Target, the ArnR1-like winged helix-turn-helix domain-containing protein from Nitrosopumilus ureiphilus: MSKKGFYDIFEYLMKHESMYYNEILKYAQNNKIVDSRASITTMLNWMVSFGLLERHEITDVRPMRTKYNVSKKGQSALNKIKSVDL

Starting design, a 92-residue minibinder: SEEERKFEKLKELFKDMKISEKNINEMIDDLKSAVDELAKKKKPSPNDIREFKFFVALLQAYLDSQDDKDKEAKKEFKKELDELERKLDKLQ

Here is the predicted structure of the unmutated complex.
């Protein structure tokens, strides 16, 4: 079984339309993608800046929550990877 | 390998993405901060090092594919990414 990485976070997000930060953190830690919360935050910020993810702040609840979805560009990247695996 | 194949496909797809120099600078600054935090640990996580090395490599490949970026900005970004790669190698 291959080692899970950030690619698997994309795939997981694609299946769930969007996910809150803490859900992504739990998935990444359970699958040993990275070990620290700071690393997850950096990874997510990086992917937003690169254009792979979109970030949404949910300010109408307390505490404020952040959720992410795969961008159209990110969806295209993931789909190309999956089509090669046929 | 499967990981090499995925990297090459991502590299090809991302060369068409138009990432601003501002965002590239933010990505590099985020990585610098993350690597500095890893370097403070007695035993930095191999998983974290591996993922950050992958991000450095992907951004290096992206910059190599871009003809429309300012030549001097590309040179500086590549210098910073080379330094990050060296730091991550030292942590392994």
């Amino acid at each position: 079984m291959s080692k899970k990485g950030f690619y698997d976070i994309f795939e997981y997000l694609m299946k769930h339309e969007s996910m809150y930060y803490n859900e992504i953190l739990k998935y990444a830690q359970n699958n040993k993608i990275v070990d620290s919360r700071a690393s997850i935050t950096t990874m997510l910020n990086w992917m937003v800046s690169f254009g792979l993810l979109e970030r949404h702040e949910i300010t109408d609840v307390r505490p404020m929550r952040t959720k992410y979805n795969v961008s159209k560009k990110g969806q295209s990247a993931l789909n190309k990877i999956k089509s090669v695996d046929l | 390998s499967e990981e090499e194949r995925k990297f090459e496909k991502l590299k090809e797809l991302f060369k068409d993405m138009k990432i601003s120099e501002k965002n590239i600078n933010e990505m590099i600054d985020d990585l610098k901060s993350a690597v500095d935090e890893l370097a403070k640990k007695k035993k930095p996580s191999p998983n974290d090092i591996r993922e950050f090395k992958f991000f450095v490599a992907l951004l290096q490949a992206y910059l190599d594919s871009q003809d429309d970026k300012d030549k001097e900005a590309k040179k500086e970004f590549k210098k910073e990414l080379d330094e990050l790669e060296r730091k991550l190698d030292k942590l392994q």

The site centers on a hydrophobic patch formed by target Phe6, Met43, Trp46 and Phe50. A polar loop around target Asp35 flanks it, as does a helix carrying Lys80, Ile81, Val84 and Asp85. All structures and outcomes here are computed, not measured. Each mutant edits the running best, initially the starting design.

## Mutant 1: L58Y

Problem: Binder Leu58, in helix 3, grazes target Trp46. Does L58Y hurt binding?

Solution: Yes, predicted binding suffers. Tyr58 finds no steady partner, and binder Phe54 leaves target Phe6. The larger, more polar ring may fit poorly here.

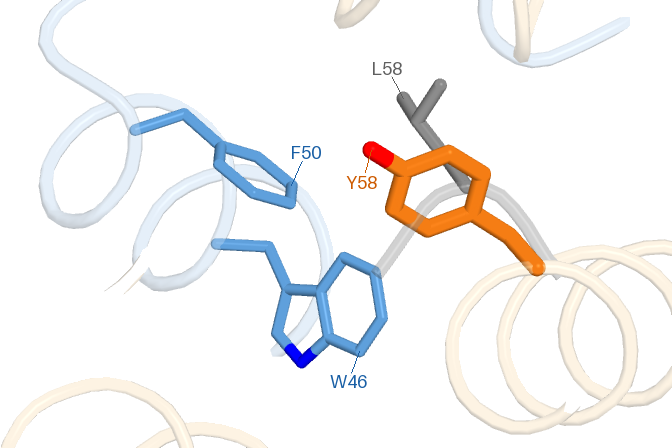
L58Y near target Trp46 and Phe50, with the old side chain gray, the new one orange and target residues blue. Only one of the repeated predictions is pictured each time, with dashes for its possible hydrogen bonds; the description keeps to bonds found in a majority of the models.

## Mutant 2: D48N

Problem: Binder Asp48, in helix 3, hydrogen-bonds to target Ser36, Ser39 and the Asp35 backbone, despite that residue's like charge. Does D48N do anything to binding at all?

Solution: Yes, it weakens modelled binding. Asn48 keeps the Ser39 bond but loses the others. The carboxylate's hydrogen bonds apparently outweigh the repulsion.

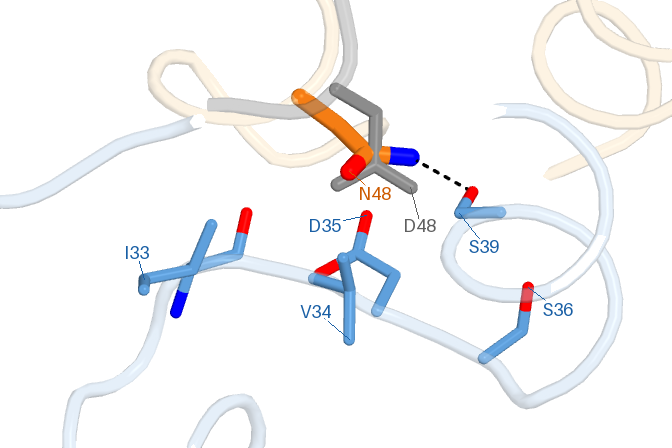
D48N beside target Asp35, Ser36 and Ser39.

## Mutant 3: E2Y

Problem: Binder Glu2, in helix 1, sits near the similarly charged target Asp85. Gain, loss or no change from E2Y?

Solution: No change is predicted. Tyr2 rests against target Ser2; removing the acid seems insufficient by itself.

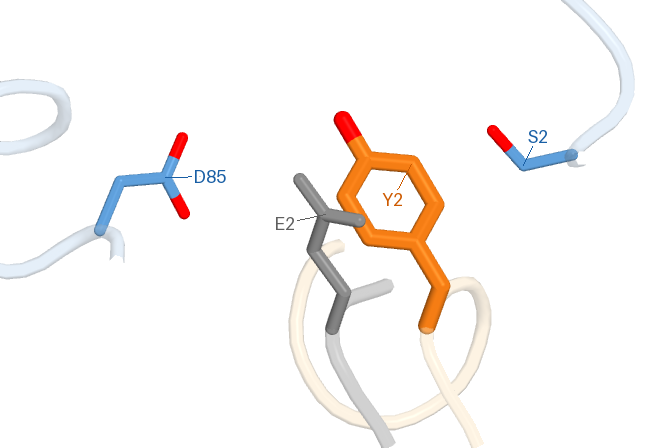
E2Y with target Ser2 and Asp85.

## Mutant 4: K6E

Problem: Binder Lys6, in helix 1, leans on target Tyr7. Is binding gained or reduced with K6E?

Solution: Reduced, by prediction. Glu6 still touches Tyr7, but probably places an unwelcome negative charge near target Asp85.

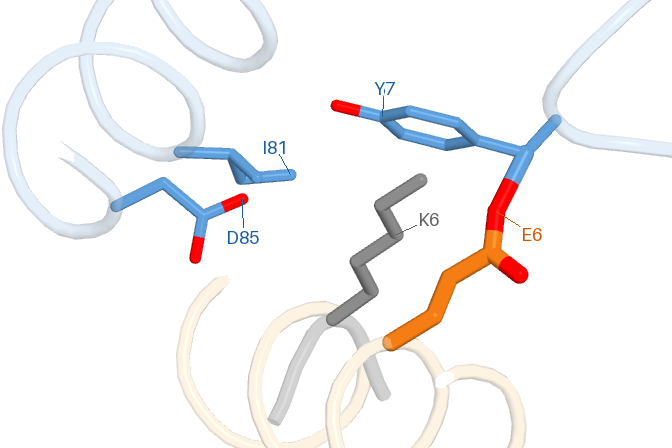
K6E among target Tyr7, Ile81 and Asp85.

## Mutant 5: E3D

Problem: Binder Glu3, in helix 1, brushes target Lys3. Does the E3D variant enhance binding?

Solution: No, expected binding is unaltered. Asp3 keeps both the charge and the marginal contact, so length seems unimportant.

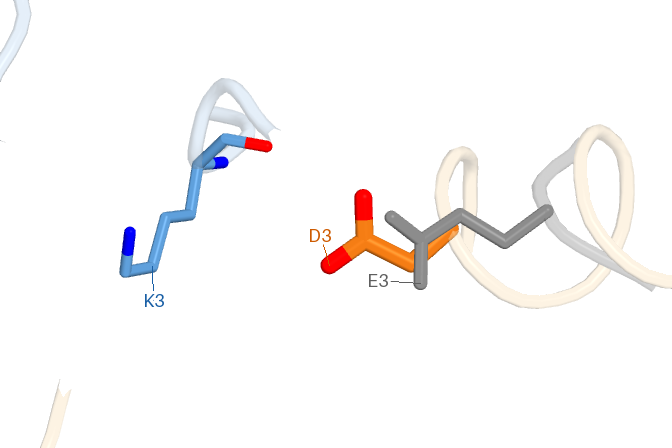
E3D beside target Lys3.

## Mutant 6: D48N/F55W/Y62A

Problem: In binder helix 3, Asp48 bonds to the target's polar loop, Phe55 nestles against target Phe6, Met43 and Trp46, and Tyr62 has no steady partner. Does D48N/F55W/Y62A hurt binding?

Solution: Yes, predicted binding falls sharply, and the complex cannot be modelled reliably. D48N alone costs less, so the other edits probably contribute. Tryptophan may crowd the patch, but its effect isn't isolated.

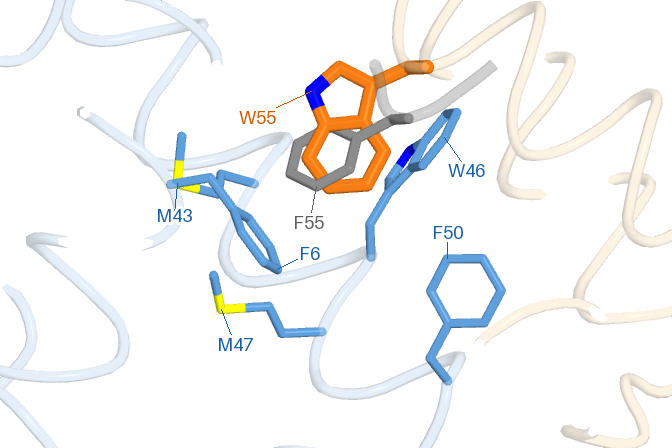
F55W with target Phe6, Met43 and Trp46.

## Mutant 7: R50D

Problem: Binder Arg50, in helix 3, lies against target Lys3, though both are positive. Does R50D do anything to binding at all?

Solution: Yes, computed binding weakens. Asp50 only skims target Lys4, and binder Asn47 loses its bond to the target Lys32 backbone. Reach may matter more than charge here.

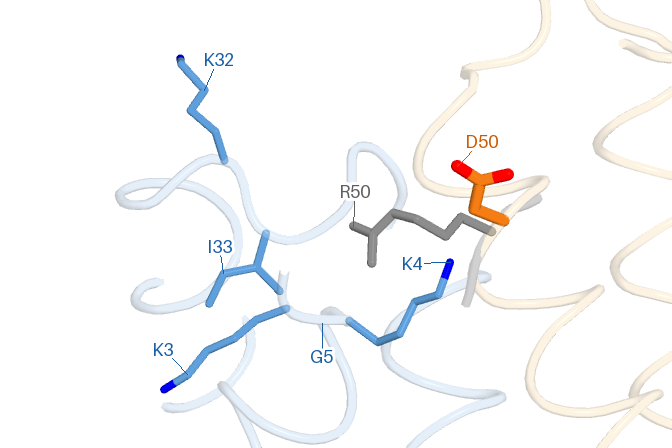
R50D near target Lys3, Lys4 and Lys32.

## Mutant 8: E2Q/K6M/N47Q

Problem: Binder Glu2 neighbors target Asp85, and binder Lys6 touches target Tyr7. Binder Asn47, in helix 3, hydrogen-bonds to target Lys3 and the Lys32 backbone. Gain, loss or no change from E2Q/K6M/N47Q?

Solution: A large predicted loss, with no trustworthy binding geometry. Lengthening Asn47 could disrupt its bonds, but no single edit can be blamed.

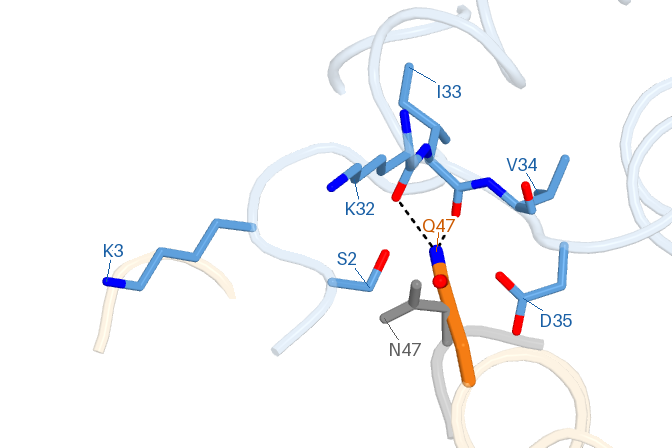
N47Q with target Lys3 and Lys32.

## Mutant 9: E2R

Problem: Binder Glu2 still faces the like charge of target Asp85. Is binding gained or reduced with E2R?

Solution: Gained, in the model. Arg2 forms a salt bridge with Asp85, and binder Lys6 reaches target Val84. Turning repulsion into attraction likely anchors helix 1. This becomes the running best.

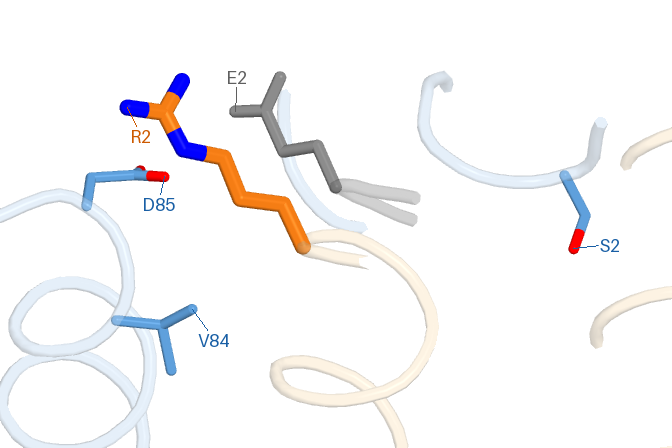
E2R near target Val84 and Asp85.

## Mutant 10: M17V

Problem: Binder Met17, in the loop after helix 1, rests on target Phe50. Does the M17V variant enhance binding?

Solution: Yes, it enhances predicted binding and is carried forward. Val17 touches the same ring, so the contacts don't explain the gain. A less flexible side chain may be easier to hold in place.

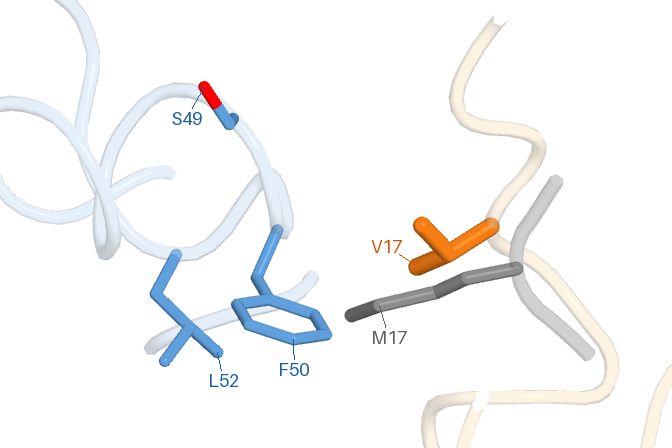
M17V beside target Phe50.

## Mutant 11: R2L/K43H/F55L

Problem: Binder Arg2 pairs with target Asp85, binder loop residue Lys43 has no steady partner, and binder Phe55 meets target Phe6, Met43 and Trp46. Does R2L/K43H/F55L hurt binding?

Solution: No, it is predicted to help, and all three edits join the running best. Leu2 trades the salt bridge for contact with target Val84, His43 stays unengaged, and Leu55 keeps phenylalanine's partners. Hydrophobic fit may improve, though the credit can't be divided.

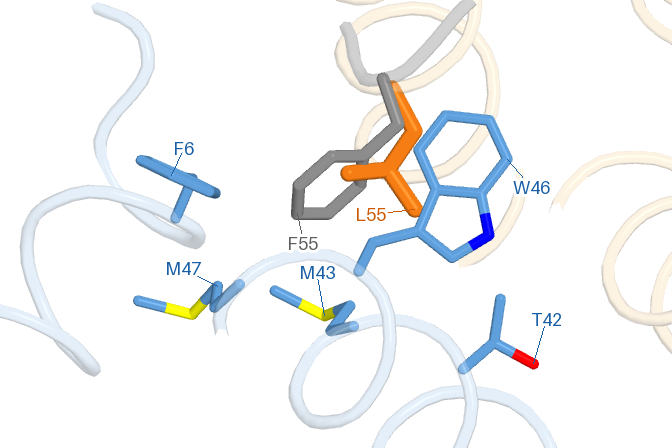
F55L among target Phe6, Met43 and Trp46.

## Mutant 12: F7L/K9A/E12D

Problem: In binder helix 1, Phe7 grazes target Tyr7, Lys9 lies across target Lys80, Ile81 and Val84, and Glu12 forms a salt bridge with that Lys80. Does F7L/K9A/E12D do anything to binding at all?

Solution: Yes, expected binding weakens. Asp12 keeps the bridge, but Leu7 has no steady contact, and binder Ala9, Leu2 and Lys6 all lose target Val84. Together, the shorter side chains may loosen this helix.

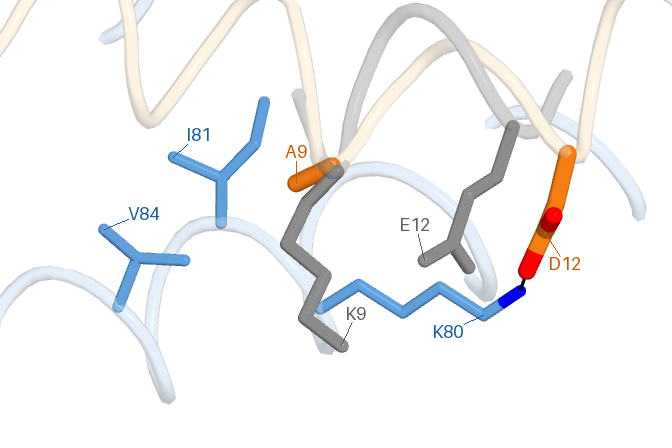
K9A and E12D opposite target Lys80, Ile81 and Val84.

## Mutant 13: F14L

Problem: Binder Phe14, in helix 1, contacts target Phe50. Gain, loss or no change from F14L?

Solution: No computed change. Leu14 touches target Phe50 and Leu52, suggesting that an aromatic ring is optional.

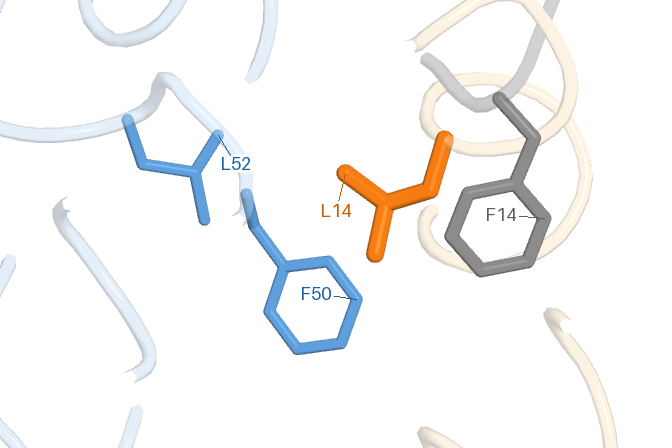
F14L with target Phe50 and Leu52.

## Mutant 14: E3H/F7M/L31G

Problem: Binder Glu3 hydrogen-bonds to the target Met1 backbone, and binder Phe7 brushes target Tyr7. Binder Leu31, in helix 2, covers target Thr42 and Trp46. Is binding gained or reduced with E3H/F7M/L31G?

Solution: Reduced, the model predicts. His3 and Met7 hold no steady contacts, and Gly31 hardly reaches Trp46. Glycine removes hydrophobic surface and can destabilize helices, making it a plausible but unproven cause.

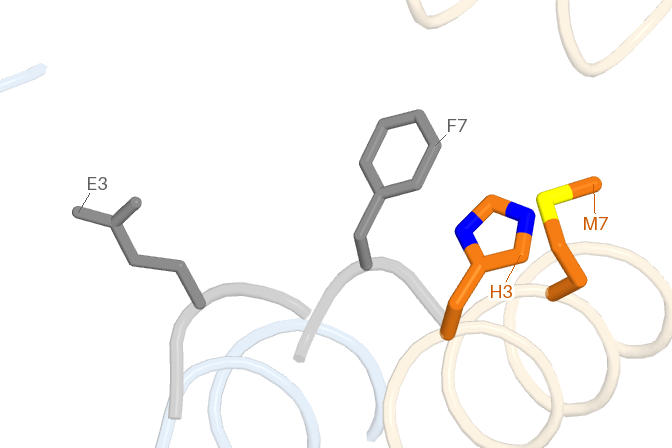
E3H and F7M, with the old binder laid onto the new pose and no target residue close enough to draw.

## Mutant 15: E72G

Problem: Binder Glu72, in helix 4, has no steady target contact. Does the E72G variant enhance binding?

Solution: No, predicted binding is unaltered. Gly72 also stays clear of the target, which probably explains the tolerance.

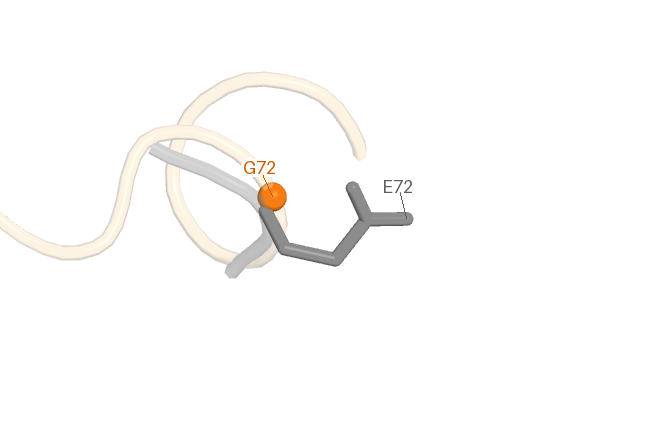
E72G, with no target residue close enough to draw.

## Mutant 16: L13A

Problem: Binder Leu13, in helix 1, sits against target Leu52. Does L13A hurt binding?

Solution: No, modelled binding is essentially unchanged. Ala13 just brushes target Lys73 and Ala77, while binder Val17 picks up Lys73, perhaps compensating.

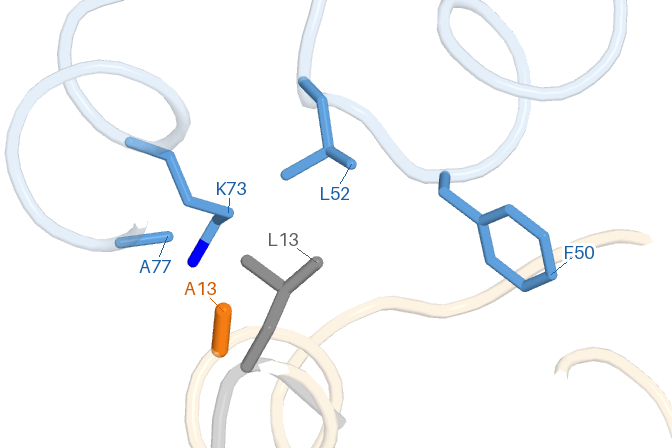
L13A near target Leu52, Lys73 and Ala77.

## Mutant 17: K6R

Problem: Binder Lys6 now touches target Tyr7, Ile81 and Val84 and forms a salt bridge with target Asp85. Does K6R do anything to binding at all?

Solution: Not really, it's predicted to be neutral. Arg6 loses Val84 but keeps the rest. Alongside K6E, this suggests that charge matters more than which basic residue supplies it.

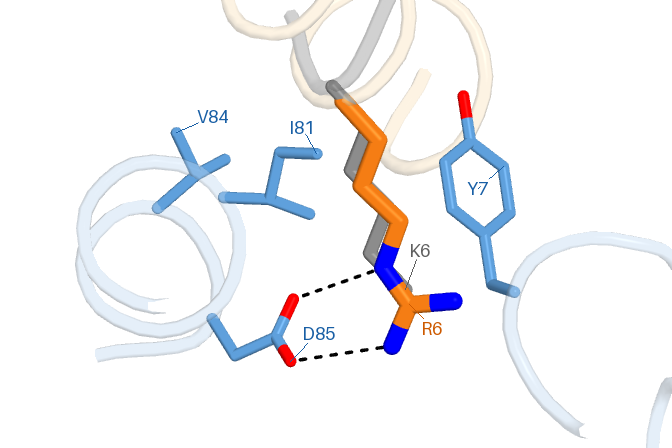
K6R with target Tyr7, Ile81, Val84 and Asp85.

## The overall best

Mutant 11 is the overall best, carrying E2L/M17V/K43H/F55L relative to the start. Its modelled interface is confident, and its predicted binding is far better than the starting design's.

Final sequence: SLEERKFEKLKELFKDVKISEKNINEMIDDLKSAVDELAKKKHPSPNDIREFKFLVALLQAYLDSQDDKDKEAKKEFKKELDELERKLDKLQ

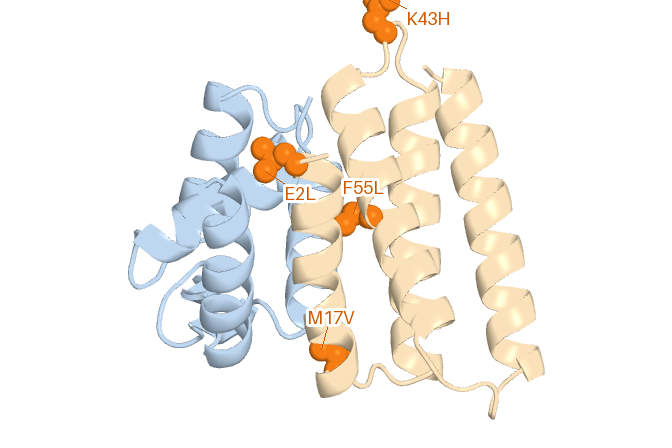
The final complex, with the target pale blue, the binder pale orange and side chains that differ from the start as orange spheres.

## What this target wants

The predictions favor hydrophobic side chains over the target's central patch. The binder supplies Leu31, Leu55 and Leu58 there, with valine at 17 and phenylalanine or leucine at 14 against target Phe50. At the target's polar loop, they favor keeping binder Asp48 and its hydrogen bonds, with Asn47 alongside and arginine rather than aspartate at 50.

Opposite target Val84 and Asp85, the predictions favor lysine or arginine at binder position 6. Arginine improves on glutamate at 2, and leucine serves there in the best combination. Binder Lys9 also lies along this face, while Leu13 and Glu72 look replaceable.

The predictions disfavor an acid at binder position 6, asparagine at 48 and tyrosine at 58. Tryptophan at 55, glutamine at 47, glycine at 31 and alanine at 9 deserve caution, although each appears only in combination with other edits.